The surface that this minibinder covered on its target, a universal stress protein from Brucellaceae, was a helix rich in aromatic residues together with the loops beside it. It was largely hydrophobic, with a few polar and charged side chains.

The target sequence was: MYNHILITTDGSAHSAKSVDQGLKLAQKLSSKVTIVTVTAPYTISGLPGGWTDTQAFIDQYEEEWKNFAEKTLSEAKKRADELNVTVETLHTSNVSAADAILAASKKLGCDLIVMASHGRTGLKRMLLGSQTNEVINMSEVPVLVVR

The 80-residue binder started as: SREKVIREKIRGLEILIERVEKGDFSAEVLERIKQELKKKMSEEAVEFYDGYAKLLLSAEFPMQAKMHFKALKKMLEKEL

Co-folded model of the target and the binder:
């Protein structure tokens, strides 16, 4: 049961808890693990100052996100190493984190998704963040939501 | 000078990045900072700051605005 677990992270404290719980579960089950983070492609437009239309700027913006993703996944990998859990890491770019997570789960044949109740932009009054709620609604496999 | 204005724009971006990292930005906070910058920066640099402060206030995801500011800062640094 749970042969390949997809663990999501967005670098927040909430997602750090879900990474830890997912890794501990995988350790107990001897599961294969993929840790995924999703970043947004360049979509901000209409900015003052005129630089945002250049390919050079777009490349730099994507590089900043790549650096953030690499740091986020490196921190999660470090935790996996401490627990002696072998993991693969995945960074993908998508306007919808939920769509990216669901697509990765399907492509990789994951049988469990582990994610936080809220991400970087979560509203504390809401029980679930919008991306988490979308994954739960659309997932064909069990979803473990960590508070 | 051109270099002076570029350095002022970079400083404005650093301020905005810091505000996002602290989670301490509102229209009131960013306007107060604008008024302080008017006292010591060129009008061009103040308007640059103000435009990106408004971007931050309108951003659904402040982290995206932060990455935008970091990219702009790197681009401006290349011109020095």
């Amino acid at each position: 049961m749970y042969n390949h677990i997809l663990i999501t992270t967005d670098g927040s404290a909430h997602s750090a808890k879900s990474v830890d719980q997912g890794l501990k579960l995988a350790q107990k089950l001897s599961s294969k693990v993929t840790i995924v983070t999703v970043t947004a492609p360049y979509t901000i437009s209409g900015l003052p100052g005129g630089w945002t239309d250049t390919q050079a700027f777009i490349d730099q913006y994507e590089e900043e996100w790549k650096n953030f993703a690499e740091k986020t996944l490196s921190e999660a990998k470090k935790r996996a190493d401490e627990l002696n859990v072998t993991v693969e890491t995945l960074h993908t770019s998508n306007v919808s984190a939920a769509d990216a997570i669901l697509a990765a789960s399907k492509k990789l044949g994951c049988d469990l998704i582990v994610m936080a109740s809220h991400g970087r932009t979560g509203l504390k009054r809401m029980l679930l963040g919008s991306q988490t709620n979308e994954v739960i609604n659309m997932s064909e496999v069990p979803v473990l939501v960590v508070r | 000078s051109r270099e002076k204005v570029i350095r002022e724009k970079i400083r404005g971006l650093e301020i905005l990045i810091e505000r996002v990292e602290k989670g301490d930005f509102s229209a009131e906070v960013l306007e107060r900072i604008k008024q302080e910058l008017k006292k010591k920066m060129s009008e061009e640099a103040v308007e640059f700051y103000d435009g990106y402060a408004k971007l931050l206030l309108s951003a659904e995801f402040p982290m995206q605005a932060k990455m935008h500011f970091k990219a702009l800062k790197k681009m401006l640094e290349k011109e020095l």

Binding was never measured, and every structure and outcome here came from computational prediction. Each round compared one mutation with the reference, the best design up to that point.

In the first round, L72A seemed to leave predicted affinity higher. Leu72, on the binder's fourth helix, had rested against the target's Trp51 and Phe57, and alanine kept only Trp51. Elsewhere, binder Phe48 met target Pro48, binder Met63 reached target Arg120, and binder Glu79 formed a hydrogen bond to Trp51. The smaller side chain may have let the whole binder settle more closely. This variant became the reference.

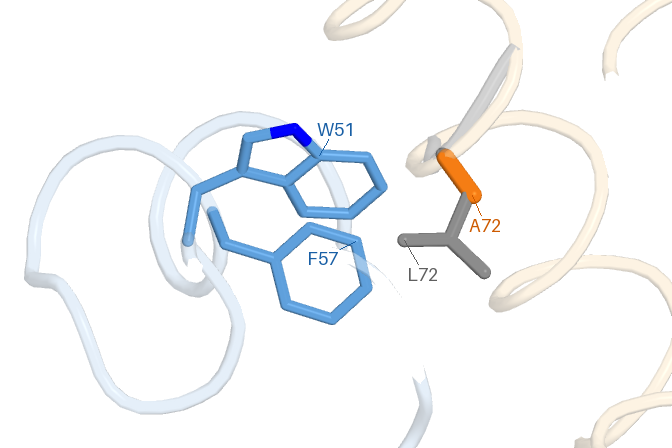
L72A is shown with the old side chain in gray, the new one in orange, and target Trp51 and Phe57 in blue. Throughout, dashed lines are the polar contacts of just the one model drawn; the discussion ignores those that don't recur across predictions.

The F61D variant, built from that reference, was predicted to be the stronger binder. Phe61, in a binder loop, had touched target Thr121. Aspartate kept that contact and added a salt bridge to target Arg120, while binder Gln64 gained a hydrogen bond to target Tyr61. A negative charge probably suited the neighboring arginine better than a ring did. F61D was carried forward.

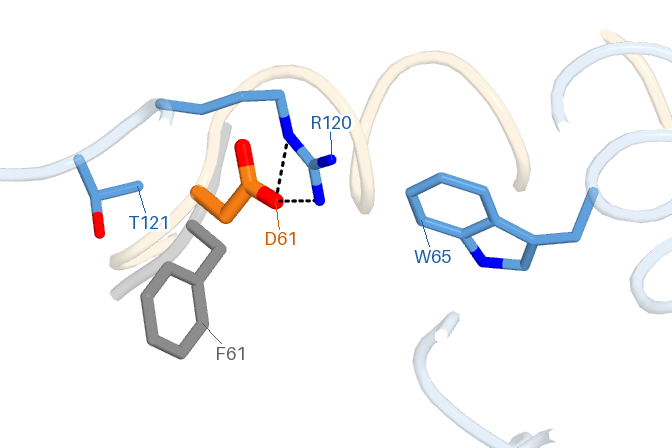
F61D is shown with target Trp65, Arg120 and Thr121.

According to the prediction, D61S made the binder worse at holding the target. Serine only grazed target Arg120 and Thr121, and both the salt bridge and the hydrogen bond from binder Gln64 to target Tyr61 disappeared. Being small and polar was apparently not enough, so Asp61 stayed.

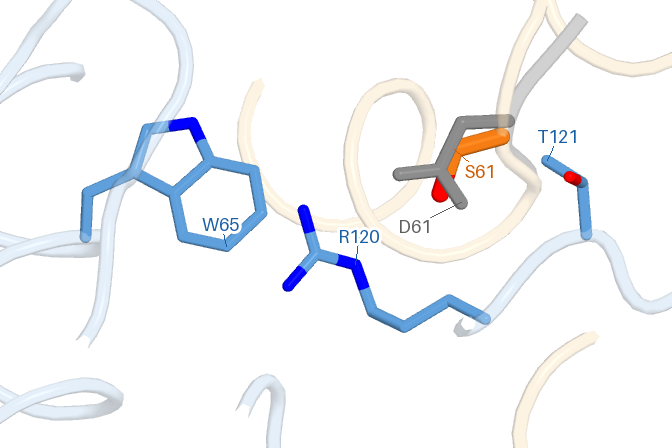
D61S is shown with target Trp65, Arg120 and Thr121.

The next mutation, K70M, was classed by the prediction as affinity-neutral. On the fourth helix, methionine lay against target Glu64 as lysine had, suggesting that the positive charge contributed little despite its acidic neighbor. The reference kept Lys70.

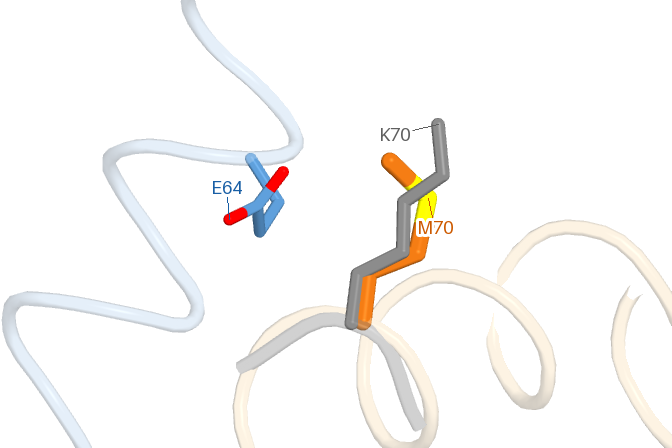
K70M is shown beside target Glu64.

With A71N, predicted affinity fell sharply. Ala71, on the same helix, had nestled among target Phe57, Gln60 and Tyr61. Asparagine kept those neighbors and added hydrogen bonds to Gln60 and the backbone of Phe57. However, binder Phe48, His68 and Lys70 lost touch with target Trp51, Phe57 and Glu64, respectively. The extra bulk probably wedged the surfaces apart, at a cost the hydrogen bonds could not repay, and the mutation was dropped.

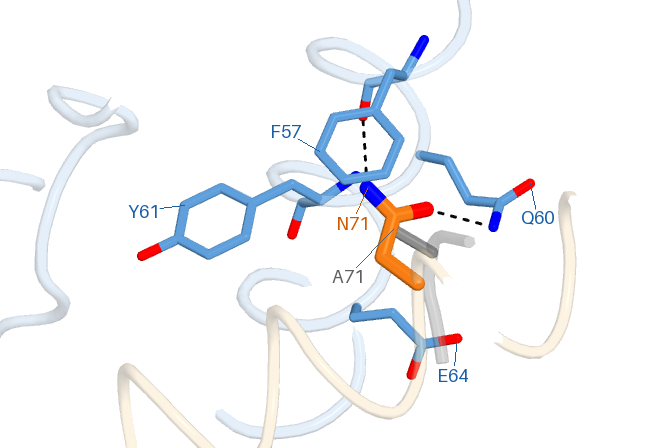
A71N is shown among target Phe57, Gln60, Tyr61 and Glu64.

In the sixth round, H68I appeared to raise computed affinity. His68, also on the fourth helix, had contacted target Ile44, Leu47, Phe57 and Tyr61. Isoleucine gave up Leu47 and Phe57 but reached target Tyr42. A fully nonpolar side chain plausibly suited this hydrophobic patch better, since burying histidine's nitrogens without partners is costly. H68I joined L72A and F61D in the reference.

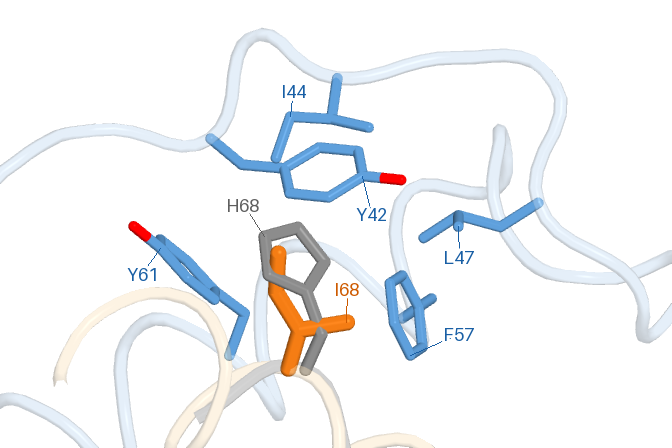
H68I is shown with target Tyr42, Ile44, Leu47, Phe57 and Tyr61.

Built from the updated reference, the A71Q variant was predicted to be a far weaker binder. Glutamine touched target Phe57 and Gln60 but lost alanine's contact with Tyr61. Binder Asp61, Lys70 and Lys74 also lost packing, which new contacts from binder Pro62 and Ile68 did not offset. As with asparagine, the space seemed too tight, and Ala71 remained.

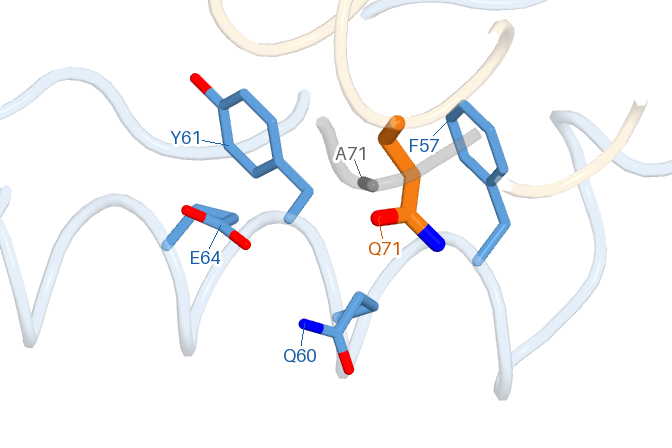
A71Q is shown among target Phe57, Gln60, Tyr61 and Glu64.

As modelled, K70H made the binder no better or worse at holding the target. Histidine took over lysine's contact with target Glu64, another sign that this position tolerated quite different chemistries. The reference was unchanged.

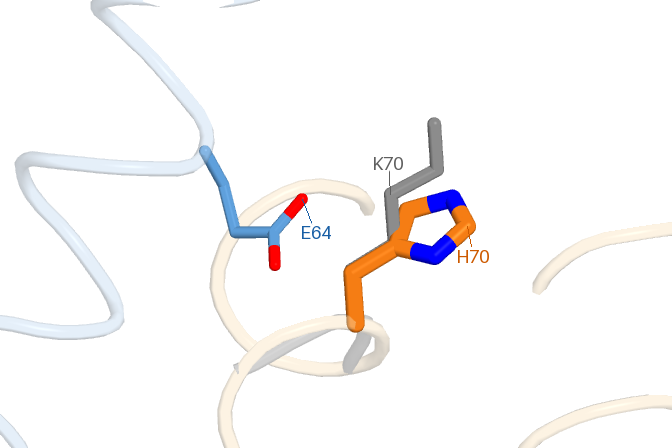
K70H is shown beside target Glu64.

The prediction classed D61L as affinity-reducing. Leucine merely brushed target Ala40 and Arg120, giving up aspartate's salt bridge and its contact with target Thr121, although binder Gln64 gained a contact with Ala40. Phenylalanine, serine and leucine had all fared worse than aspartate, which pointed to charge as the useful property. Asp61 was retained.

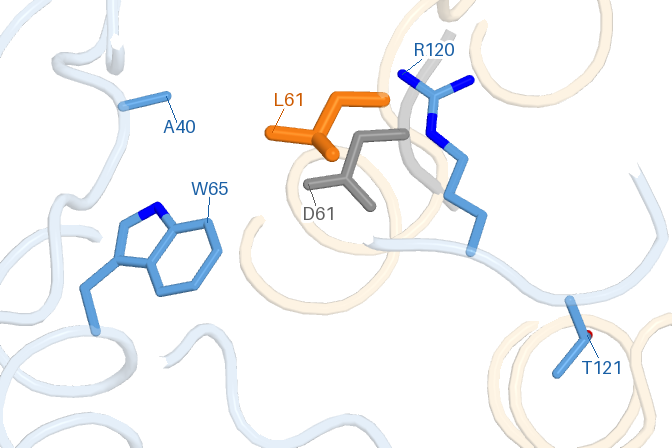
D61L is shown with target Ala40, Trp65, Arg120 and Thr121.

The I68F variant's predicted affinity was maintained. Phenylalanine kept isoleucine's contacts with target Tyr42, Ile44 and Tyr61 and extended to Leu47 and Phe57. Binder Gln64 also met target Trp65, and binder Ala72 met Phe57. Touching more of the target brought no clear benefit, so Ile68 stayed.

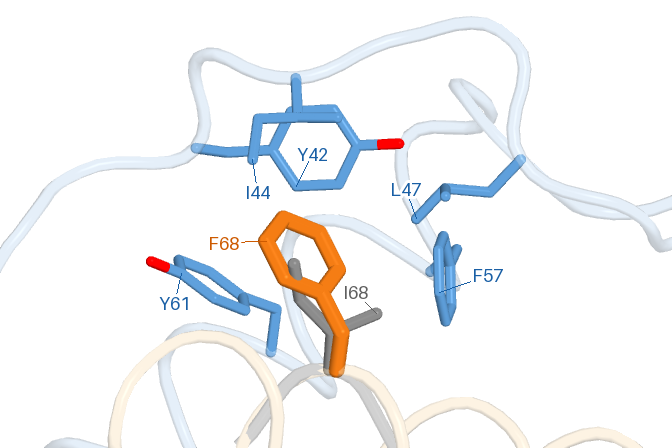
I68F is shown with target Tyr42, Ile44, Leu47, Phe57 and Tyr61.

In the eleventh round, I68L seemed to leave modelled affinity about where it was. Leucine reached the same target residues as phenylalanine, adding Leu47 and Phe57 to those isoleucine touched. The patch apparently accepted aliphatic and aromatic hydrocarbons of moderate size alike. The mutation was not carried forward.

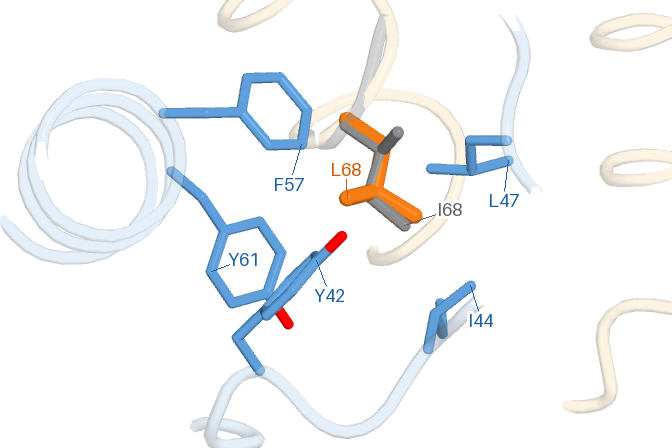
I68L is shown with target Tyr42, Ile44, Leu47, Phe57 and Tyr61.

The M75H variant was built from the same reference and predicted to bind neither more strongly nor more weakly. Met75, late in the fourth helix, had spanned target Trp51, Ala56 and Phe57, whereas histidine touched only Trp51. Binder Glu79 lost its hydrogen bond to Trp51, while binder Ala72 picked up Phe57. Either the lost contacts mattered little or the rearrangement made up for them. Met75 was kept.

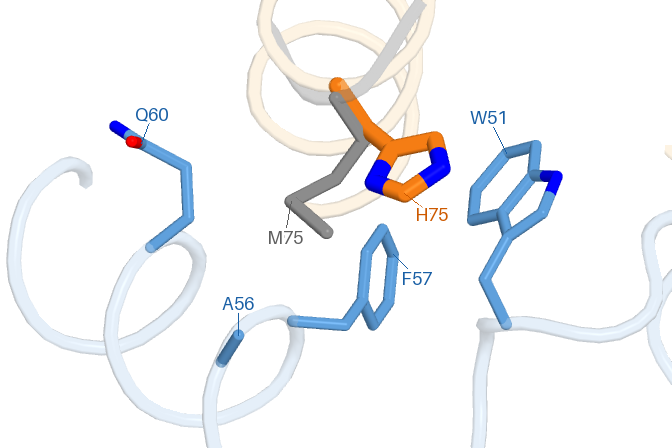
M75H is shown with target Trp51, Ala56, Phe57 and Gln60.

According to the prediction, L55N left the binder about equally able to hold the target. Leu55, on the third helix, had leaned on Ile44 and Leu47 in a target loop, and asparagine retained only Leu47. Tolerance of a polar replacement suggested that this hydrophobic contact was secondary. The reference kept Leu55.

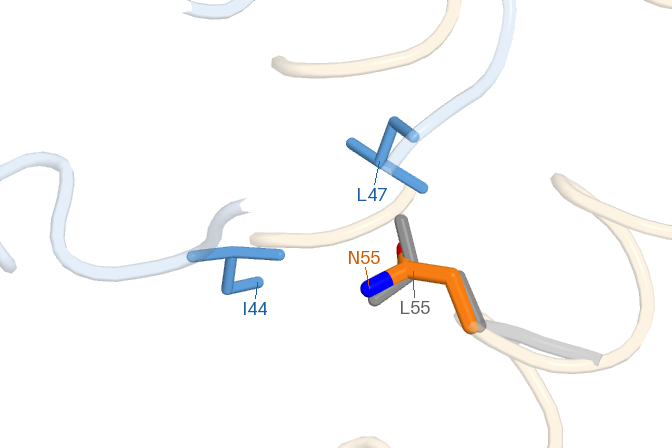
L55N is shown with target Ile44 and Leu47.

M67D was classed by the prediction as severely affinity-reducing. Met67, on the fourth helix, had lain among target Tyr61, Glu64, Trp65 and Phe68. With aspartate, the binder could not be placed reliably, so there were no new contacts to interpret. A short, charged side chain would probably be a poor match for aromatic rings and might also repel Glu64. The mutation was discarded.

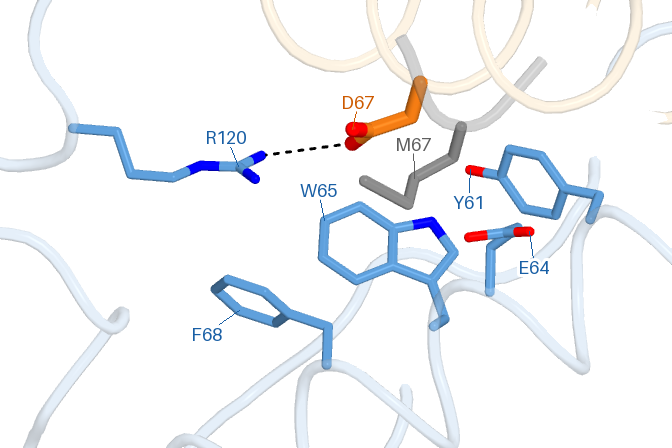
M67D is shown with target Tyr61, Glu64, Trp65, Phe68 and Arg120.

The M67Y variant's computed affinity decreased greatly. Tyrosine still touched target Glu64, Trp65 and Phe68 but lost methionine's contact with Tyr61, while binder Gln64 gained one with target Ala40. Shape therefore seemed to matter too, as a flexible methionine can bend between rings where a rigid tyrosine may not fit. Met67 stayed.

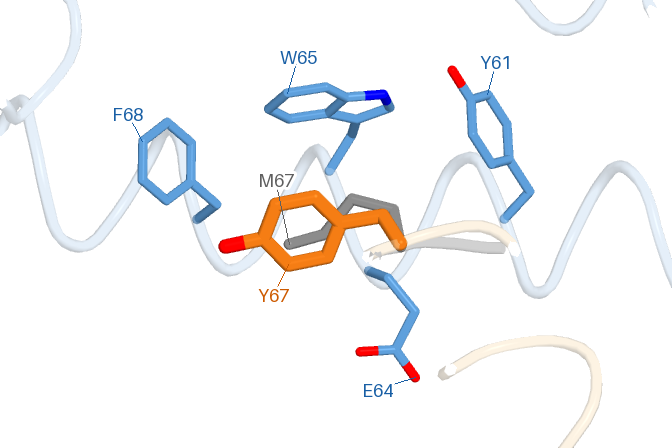
M67Y is shown with target Tyr61, Glu64, Trp65 and Phe68.

In the sixteenth round, I68W appeared to lower predicted affinity. Tryptophan kept target Ile44 and Tyr61 and added Leu47, but missed Tyr42. Binder Leu55 came away from Ile44, while binder Gln64 met target Trp65. Histidine had also missed Tyr42, whereas isoleucine, leucine and phenylalanine all reached it, so that contact may mark a good fit. Tryptophan was perhaps too bulky, and Ile68 remained.

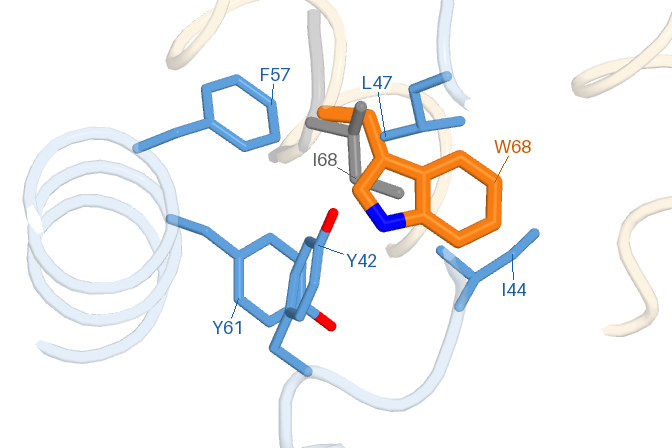
I68W is shown with target Tyr42, Ile44, Leu47, Phe57 and Tyr61.

Made from the reference, the Q64I variant was predicted to be neither the stronger nor the weaker binder. Gln64, early in the fourth helix, had touched target Tyr61 and formed hydrogen bonds to it and to the backbone of target Pro41. Isoleucine traded these for a nonpolar contact with target Ala40. Hydrogen bonds at an interface replace bonds to water, which may explain why losing them cost so little. Gln64 was retained.

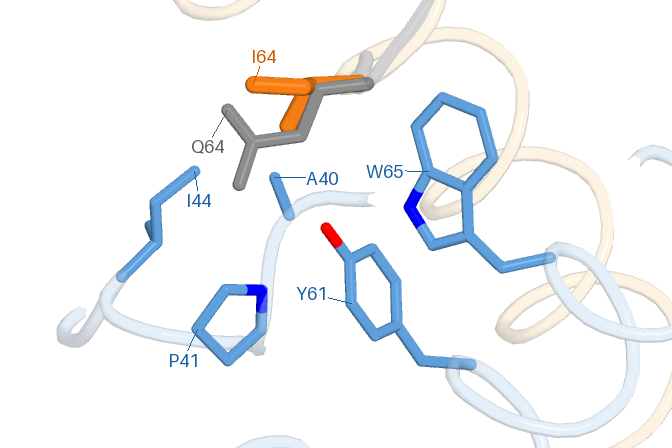
Q64I is shown with target Ala40, Pro41, Ile44, Tyr61 and Trp65.

As modelled, E60D made the binder no better or worse at holding the target. At this binder loop position, glutamate and aspartate alike scarcely reached target Thr121, so shortening the side chain probably had little to disturb. The reference stood.

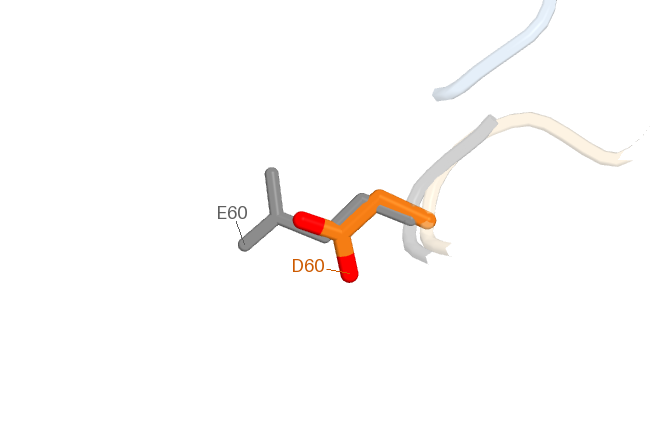
E60D is shown with no target residue near enough to be drawn.

The best design overall carried L72A, F61D and H68I. It was predicted to bind far better than the starting design, and its interface was modelled with confidence.

Its sequence was: SREKVIREKIRGLEILIERVEKGDFSAEVLERIKQELKKKMSEEAVEFYDGYAKLLLSAEDPMQAKMIFKAAKKMLEKEL

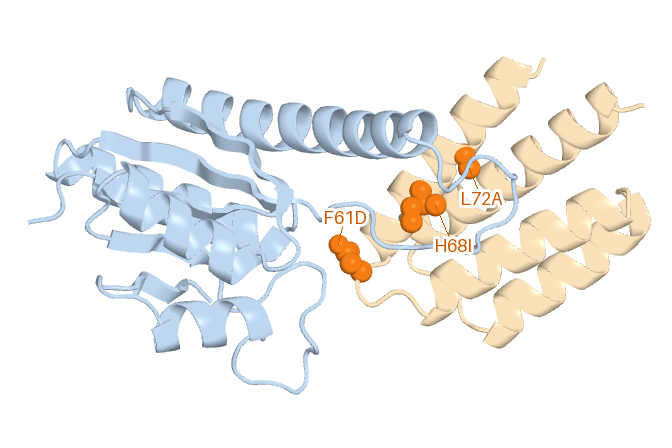
The whole final complex is shown with the target in pale blue, the binder in pale orange, and the side chains changed by L72A, F61D and H68I as orange spheres.

Taken together, the predictions favored a binder that laid its fourth helix closely against the target's aromatic surface. On the binder, that meant a flexible methionine at position 67, facing target Tyr61, Trp65 and Phe68, and a small alanine at 71, facing target Phe57, Gln60 and Tyr61. They also favored alanine over leucine at 72, a moderately sized nonpolar residue at 68 (isoleucine, leucine or phenylalanine) reaching target Tyr42, and aspartate at 61 to pair with target Arg120. Binder positions 55, 60, 64, 70 and 75 tolerated the replacements tried. The predictions weighed most heavily against larger side chains at 71 and aspartate or tyrosine at 67, and also against histidine or tryptophan at 68 and the loss of negative charge at 61.